# Mutations at the interface of a nanobody and an RNA recognition motif

An asparagine on a helix of the target, an RNA recognition motif, lay within reach of all three complementarity-determining regions (CDRs) of the starting nanobody. Nothing was measured at the bench: all structures and effects on binding were computed.

Target sequence: MQENNKLYVGNLPYTIDDDALANLFAGIEGVEVAEAKVIIDKFSGRSKGFGFVTVANDEMAQVAITAMNGKEVEGREIVVNIAKPMTNRDDRRPSGGGRQNYGRTYR

Starting nanobody sequence: QVQLVESGGGLVQAGASLRLSCAASGSISDNYSNIMGWYRQAPGKQRELVAAIDLKFDVINYADSVKGRFTISRDRAKNMVYLQMNSLKPEDTAVYYCNFQRYKRGKLTTSWGQGTQVTVSS

Backbone model:
């Protein structure tokens, strides 16, 4: 039904890319990372300083929050919490690159 | 391809120390996001993380059961990762596996060592 296995990760150092974000969470006991994505400003090409990590289930998401929320990475205390699910009408607003058949945004 | 070889296991009494070593060979590059660590598996139990270190940012995570007793460290020049295990308890008895993970373009590649037995007697 509702999936609480996607994490918002904020206050990221700008040097963090998708692979580095995944790697930060992969070292946590009881956490399996399925996907990680850093949000990029399409105009500058630079990281917006936040991203999302999807883990295998709800319990792993809580473990990851406990381990990483407030943790210092390159001098920044990162923020980790449950990401809110997107609505069925997400394609009415730009949200980044994608395809029409799955939440594609206009850009 | 990364190959991993563990060493340093053995039989010790409770309260003793051991140091495990993991030698990594093959292509390792600081340009990729790599993590190395130690997992353990006791008979009849699931394999569990003991300690991990992110090789790019030196972010370290420990299992709660080993915090304050175990220390993960590495030698970048030799591609070695170590696990210093102090104040060993019978419940630390397990096969200890070195693990390597690499994320590249969203693809996870995982390598495991063959394991080294640690036995802690009362």
């Amino acid at each position: 039904m509702q999936e609480n296995n996607k994490l918002y990760v904020g206050n990221l150092p700008y040097t963090i890319d998708d692979d580095a974000l995944a790697n930060l969470f992969a070292g946590i006991e009881g956490v399996e990372v399925a996907e990680a994505k850093v949000i990029i400003d399409k105009f500058s090409g630079r990281s917006k300083g936040f991203g999302f990590v999807t883990v295998a289930n709800d319990e792993m998401a809580q473990v990851a929050i406990t381990a990483m929320n407030g943790k210092e990475v390159e001098g920044r205390e990162i923020v980790v919490n449950i990401a809110k699910p997107m609505t069925n009408r997400d394609d009415r607003r730009p949200s980044g690159g994608g395809r029409q058949n799955y939440g594609r945004t206009y850009r | 391809q990364v190959q991993l070889v563990e060493s340093g296991g053995g039989l010790v009494q409770a309260g003793a120390s051991l140091r495990l070593s993991c030698a990594a060979s093959g292509s390792i590059s600081d340009n990729y996001s790599n993590i190395m660590g130690w997992y353990r598996q006791a008979p009849g139990k699931q394999r569990e993380l003991v300690a991990a270190i992110d090789l790019k940012f030196d972010v370290i995570n420990y299992a709660d059961s080993v915090k304050g007793r175990f220390t993960i460290s590495r030698d970048r020049a030799k591609n070695m990762v170590y696990l210093q295990m102090n104040s060993l308890k019978p419940e630390d008895t397990a096969v200890y596996y070195c693990n390597f993970q690499r994320y590249k373009r969203g693809k996870l590649t995982t390598s495991w060592g063959q394991g080294t037995q640690v036995t802690v007697s009362s």

That asparagine, target N23, shared its helix with D19, A20, A22, L24 and A26, and a strand carrying K71 and V73 ran alongside. Numbering is sequential along each chain and follows no antibody scheme. Each round mutated the working design, meaning the best binder so far.

## CDR2 and the target helix

Round 1 made A52->H in CDR2, where the alanine rested against target G27. Checked in silico, the mutation looked like a downgrade. The variant could not be placed reliably on the target, perhaps because such a close approach to a glycine left no room for a ring.

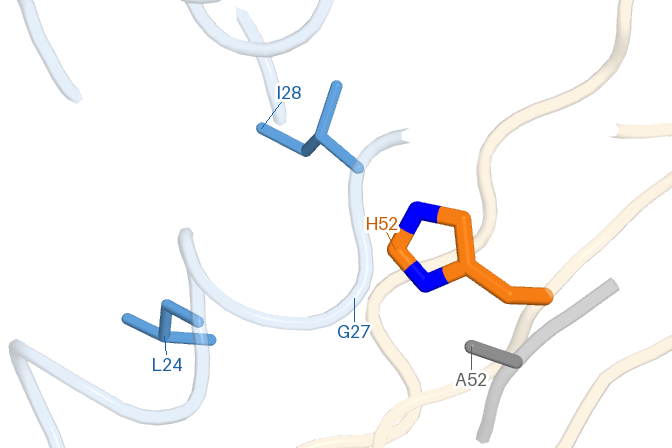
A52->H beside target L24, G27 and I28, with the old side chain in gray, the new one in orange and target residues in blue. Only one of the repeated predictions is pictured each time, with dashes for its possible hydrogen bonds; the text counts only contacts that most of the models share.

Round 2 combined A52->P + V59->I + Q101->R. Binder A52 lay on target G27, V59 lay on target L24, K71 and V73, and Q101 in CDR3 grazed target N23 and A26. With these mutations, the nanobody was expected to bind less tightly. No dependable bound structure emerged. Proline may have strained CDR2, but its effect was not isolated.

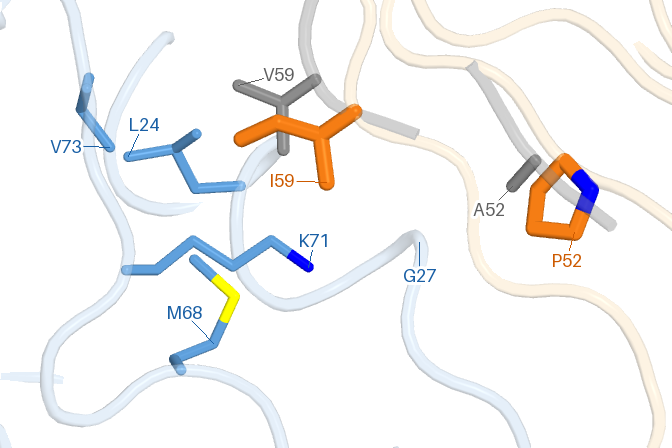
V59->I and A52->P with target L24, G27, M68, K71 and V73.

Round 3 tested S33->A + D54->N + F57->W. In CDR1, S33 contacted target D19, A20 and N23 and hydrogen-bonded to the A20 backbone. In CDR2, D54 hydrogen-bonded to target N23, and F57 covered target I16, A20 and E74. Set against the working design, the variant was a weaker predicted binder. Its placement was uncertain, and either the lost hydroxyl or the larger ring could have contributed.

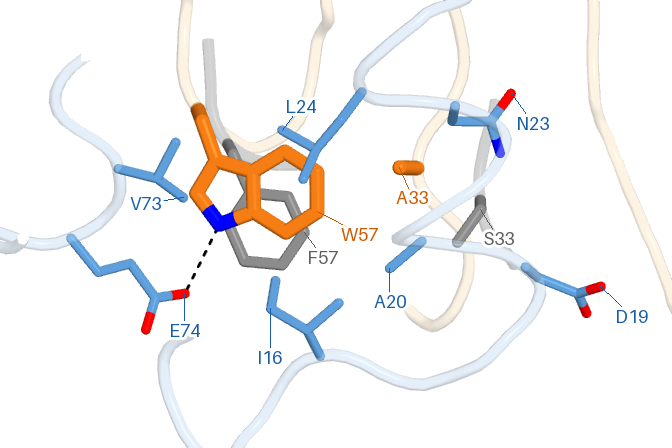
F57->W and S33->A among target residues including I16, A20, N23 and E74.

Round 4 made Q101->K alone, replacing the glutamine that brushed target N23 and A26. The modelled grip on the target loosened. Without a reliable complex, no contact could explain the cost.

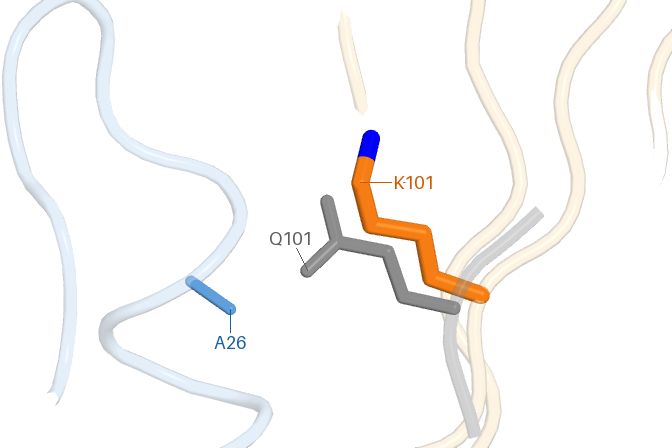
Q101->K near target A26.

Round 5 introduced N34->H + D54->S + V59->A. The binder's N34 backbone and D54 both hydrogen-bonded to target N23, while V59 sat against target L24, K71 and V73. The variant was predicted to bind worse. Its position was unresolved, though shortening residues 54 and 59 plausibly sacrificed polar and nonpolar contact.

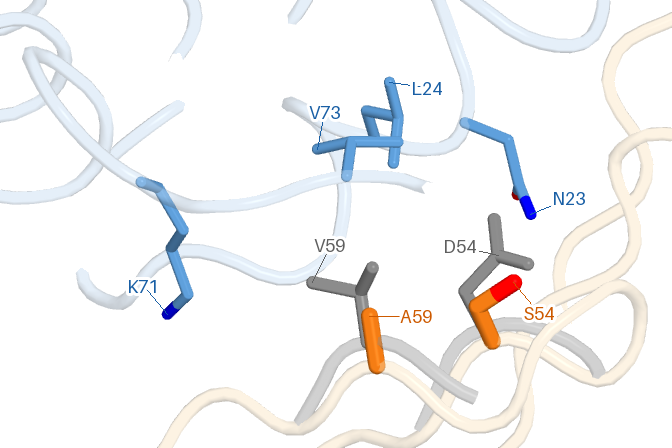
V59->A and D54->S, overlaid on the earlier design's pose, with target N23, L24, K71 and V73.

Round 6 made N34->Y + N61->T + K104->V. Binder N34 bonded through its backbone to target N23, N61 touched target G27 and hydrogen-bonded to target K71, and K104 skimmed target D19. In silico, the combination appeared to be a step down. Again no trustworthy complex formed. Threonine may have been too short to reach target K71, although any of the mutations could have been responsible.

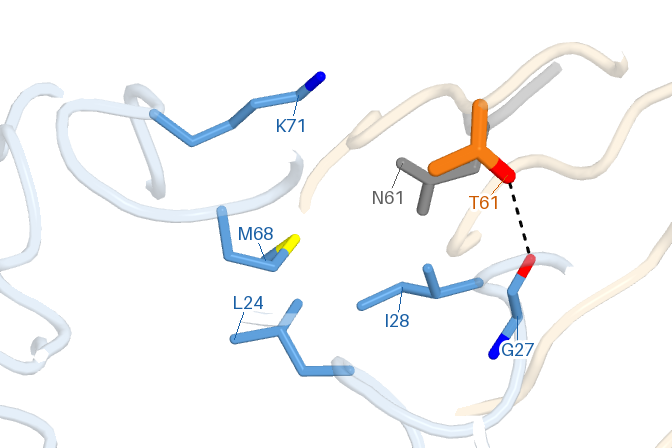
N61->T with target L24, G27, I28, M68 and K71.

## Aromatic side chains around the helix

Round 7 applied Y103->F to the still unchanged starting design, whose CDR3 tyrosine lay across target D19, A22, N23 and A26. The nanobody was expected to bind about as tightly, and tyrosine was retained. Phenylalanine met the same residues, suggesting that the ring supplied most of the contact in this background.

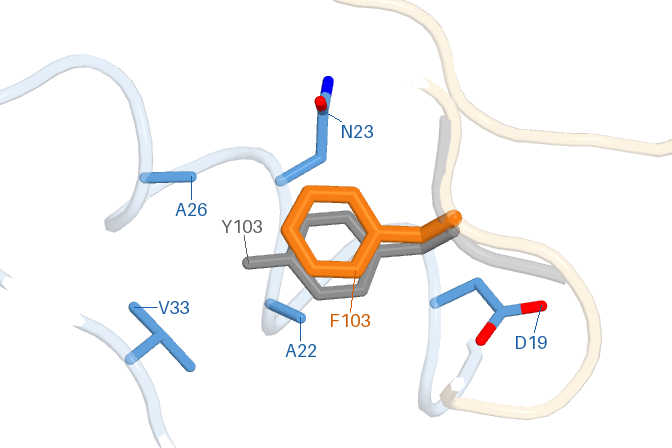
Y103->F with target D19, A22, N23, A26 and V33.

Round 8 tested N34->F in CDR1, where the backbone hydrogen-bonded to target N23. Compared with the working design, the variant was computed to be a roughly equivalent binder and was not kept. F34 made no persistent target contact. An unfavorable approach of binder E48 to target E29 disappeared, but so did the packing of binder L49 on target I28 and binder Y103 on target D19. These changes may have offset one another.

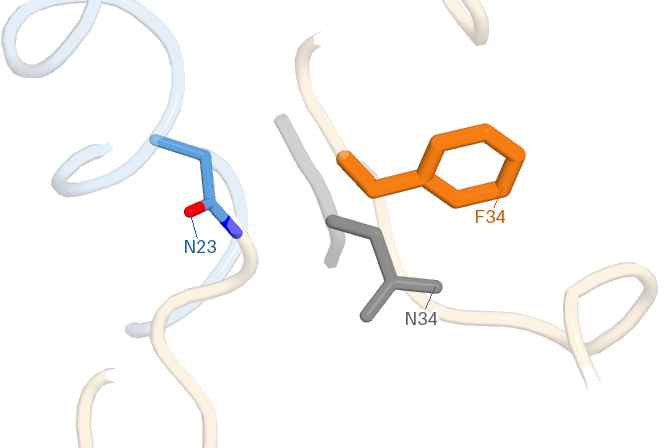
N34->F beside target N23.

Round 9 combined L55->M + F57->Y + Q101->K. Binder L55 in CDR2 had no lasting target contact, F57 lay on target I16, A20 and E74, and Q101 grazed target N23 and A26. The predicted grip tightened greatly, and this variant became the working design.

Y57 kept the ring's contacts, added target V73 and hydrogen-bonded to the backbone of target T15. M55 remained unengaged and K101 marginal. Elsewhere, binder V59 reached target M68, and binder Y103 settled against target V33 and bonded to its backbone. The E48, L49 and Y103 contacts lost in round 8 vanished here too. The new hydroxyl offered a plausible explanation, since tyrosine can cover a nonpolar patch while bonding at its edge. However, F57->Y was never tested alone, and Q101->K, unfavorable by itself, may have behaved differently here.

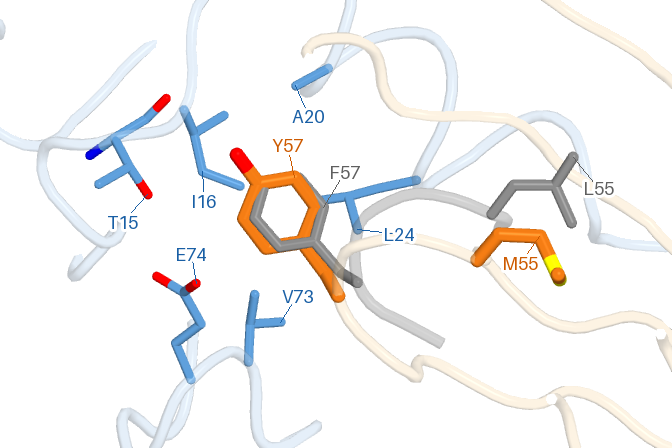
F57->Y and L55->M with target T15, I16, A20, L24, V73 and E74.

## The helix face around target D19 and N23

Round 10 made S33->D + I35->T + Y103->Q. Binder S33 now touched target A20, I35 touched target N23, and Y103 covered target A22, A26 and V33 while bonding to the V33 backbone. The backbones of S33 and Y103 also bonded to target N23. The variant was predicted to bind far worse. It had no well-defined placement. Lost nonpolar packing and a new negative charge near target D19 were both possible causes.

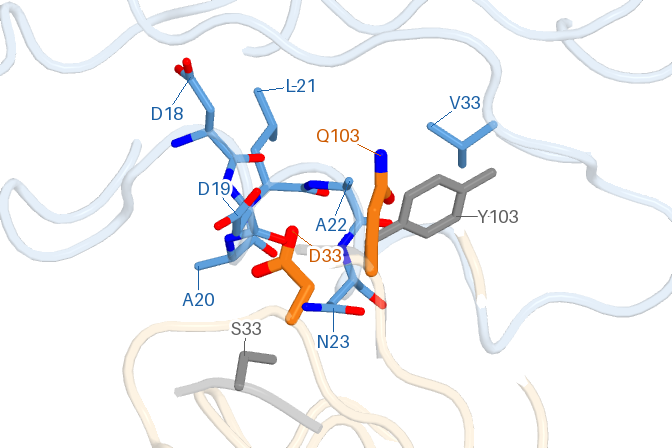
Y103->Q and S33->D, overlaid on the earlier design's pose, with target D18 through N23 and V33.

Round 11 tested K104->S in CDR3, where the lysine leaned on target D19. The computational check indicated a large downgrade. Serine scarcely reached the aspartate, so the long, positive side chain had probably supplied both packing and electrostatic attraction.

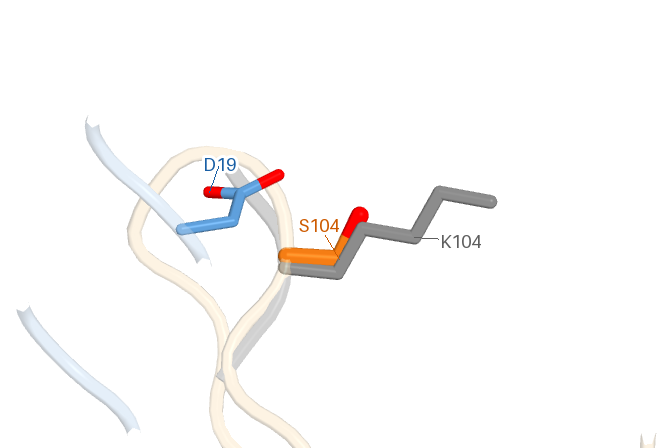
K104->S beside target D19.

Round 12 introduced D54->Y at an aspartate that by then only brushed target N23 and L24. With tyrosine there, the nanobody was expected to bind much less tightly. No reliable complex was obtained. The ring may have been hard to accommodate with the rest of the binder unchanged.

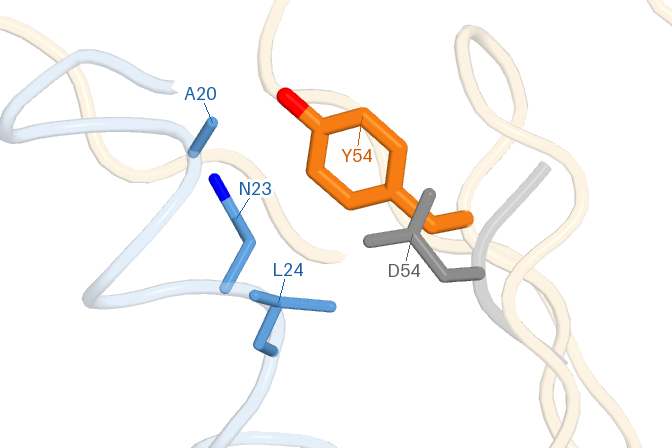
D54->Y with target A20, N23 and L24.

Round 13 repeated N34->F, now at an asparagine with no stable target contact. Set against the working design, the variant was a stronger predicted binder and replaced it. F34 only grazed target N23, but binder Y57 gained a further hydrogen bond to target T15. The benefit may therefore have been indirect, and the contrast with round 8 suggested that it depended on the surrounding sequence.

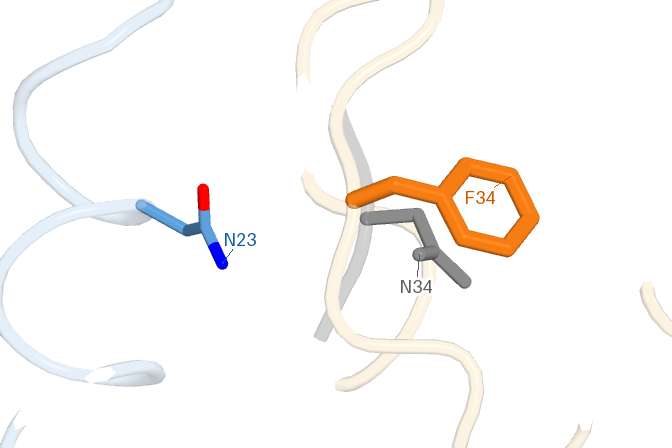
N34->F near target N23.

Round 14 made Y103->D, replacing the ring that covered target A22, A26 and V33 at a position hydrogen-bonded to target N23 and V33. The modelled grip loosened sharply. The variant could not be positioned with confidence. Aspartate probably forfeited the ring's packing while bringing negative charge toward an already acidic surface.

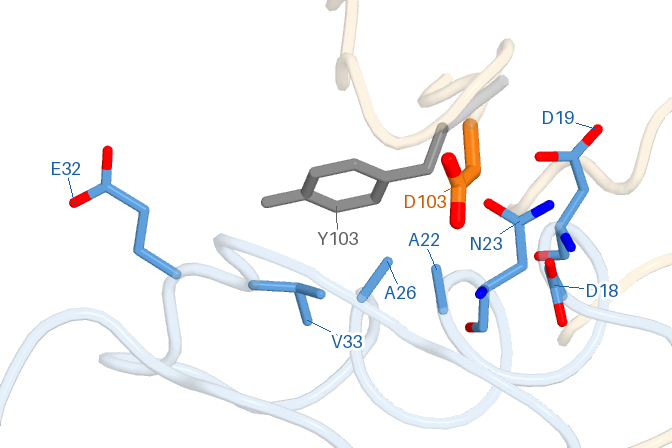
Y103->D, overlaid on the earlier design's pose, among target residues including D19, A22, A26, E32 and V33.

## The helix and its flanks

Round 15 combined Y57->W + N61->T + Y103->H. Binder Y57 bonded to target T15 and covered target I16, A20, V73 and E74. Binder N61 met target G27 and K71, and Y103 engaged target A22, N23, A26 and V33. The variant was computed to bind far worse. The hydrogen bonds from these positions to target T15, K71 and V33 disappeared, W57 lost target A20, H103 lost target A26, and binder V59 left target V73. The cost may have been shared across both flanks of the helix.

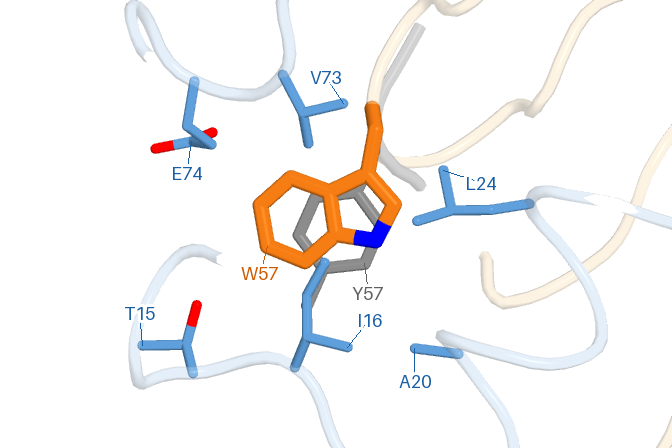
Y57->W with target T15, I16, A20, L24, V73 and E74.

Round 16 tested I35->V in CDR1, where isoleucine rested on target N23 and A26. Checked in silico, it looked like an upgrade and was carried forward. Valine kept both contacts, binder Y103 gained packing on target N23, and binder Y57 reached target L24 while giving up its bond to the T15 backbone. Trimming the side chain by one carbon may have let the neighboring rings settle closer to the helix.

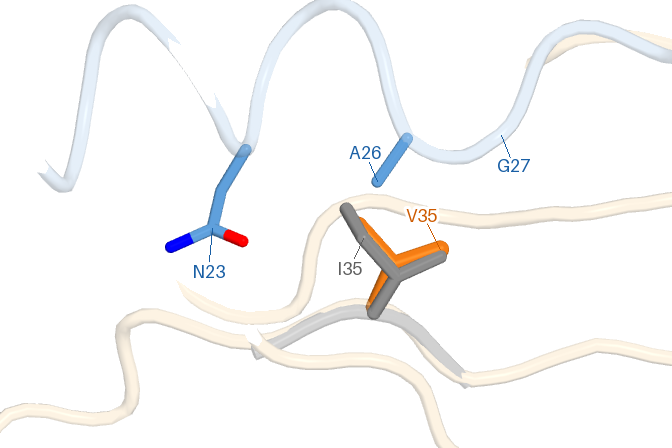
I35->V with target N23, A26 and G27.

Round 17 made D54->Y + I60->W + Y103->N. Binder D54 skimmed target N23 and L24, the I60 backbone bonded to target K71, and Y103 spanned target A22, N23, A26 and V33. With these mutations, the nanobody was expected to bind less tightly. Y54 lay against target A20, N23 and L24 and bonded to the A20 backbone, so tyrosine could fit there in some settings. W60 preserved the backbone bond. N103 bonded to target N23 but packed only against A22. Binder V35 lost target A26 and Y57 lost target L24, although L49 regained target I28. The lost packing plausibly outweighed the gains.

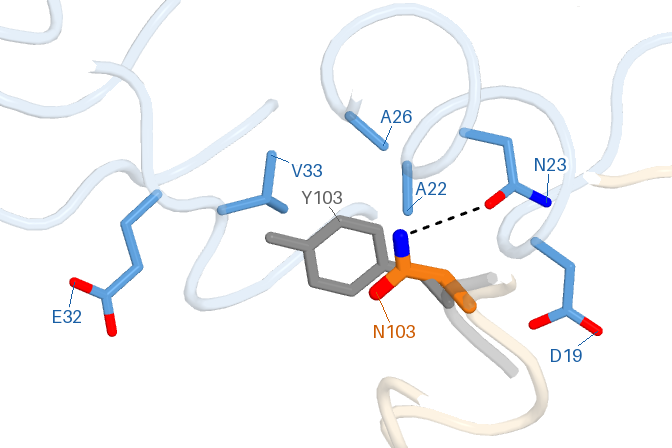
Y103->N with target D19, A22, N23, A26, E32 and V33.

Round 18 introduced F34->Y, where phenylalanine lightly touched target N23. Against the working design, the variant was predicted to be an essentially equivalent binder, and F34 stayed. Tyrosine made the same glancing contact, its hydroxyl apparently adding little.

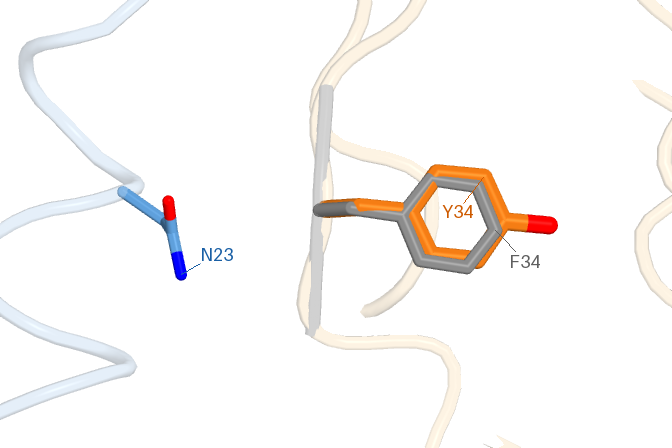
F34->Y beside target N23.

## The whole interface

The best design was that of round 16, carrying N34->F + I35->V + L55->M + F57->Y + Q101->K. It was predicted to bind far better than the starting nanobody, and its interface was modelled with confidence.

Final nanobody sequence: QVQLVESGGGLVQAGASLRLSCAASGSISDNYSFVMGWYRQAPGKQRELVAAIDMKYDVINYADSVKGRFTISRDRAKNMVYLQMNSLKPEDTAVYYCNFKRYKRGKLTTSWGQGTQVTVSS

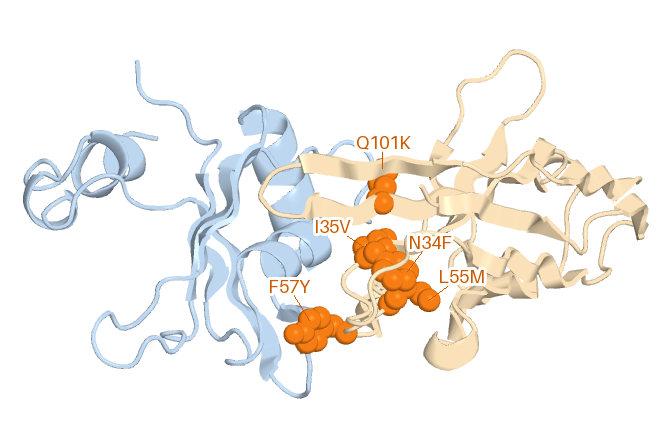
The final complex, with the target in pale blue, the binder in pale orange and side chains that differ from the start as orange spheres.

The predictions favored a tyrosine on each flank of the target helix. Binder Y57 covered target I16, L24, V73 and E74 and bonded to T15, while binder Y103 covered target A22, N23, A26 and V33 and bonded to N23 and V33. Phenylalanine matched tyrosine at 103, but was tested only before the V33 bond appeared. Compact binder side chains filled out the interface: V35 on target N23 and A26, A52 on target G27, and V59 on target M68 and K71. The predictions also favored binder K104 beside target D19 and, in the later background, phenylalanine or tyrosine at binder position 34. Binder S33 and N61 supplied hydrogen bonds to target N23 and K71, respectively, supported by backbone bonds from binder L49, I60 and R105.

As single mutations, the predictions disfavored histidine at 52, tyrosine at 54, aspartate at 103 and serine at 104, as well as lysine at 101 in the starting background. Every variant with tryptophan at 57, threonine at 61, or glutamine, histidine or asparagine at 103 was also predicted to bind worse, although those residues were tested only in combinations.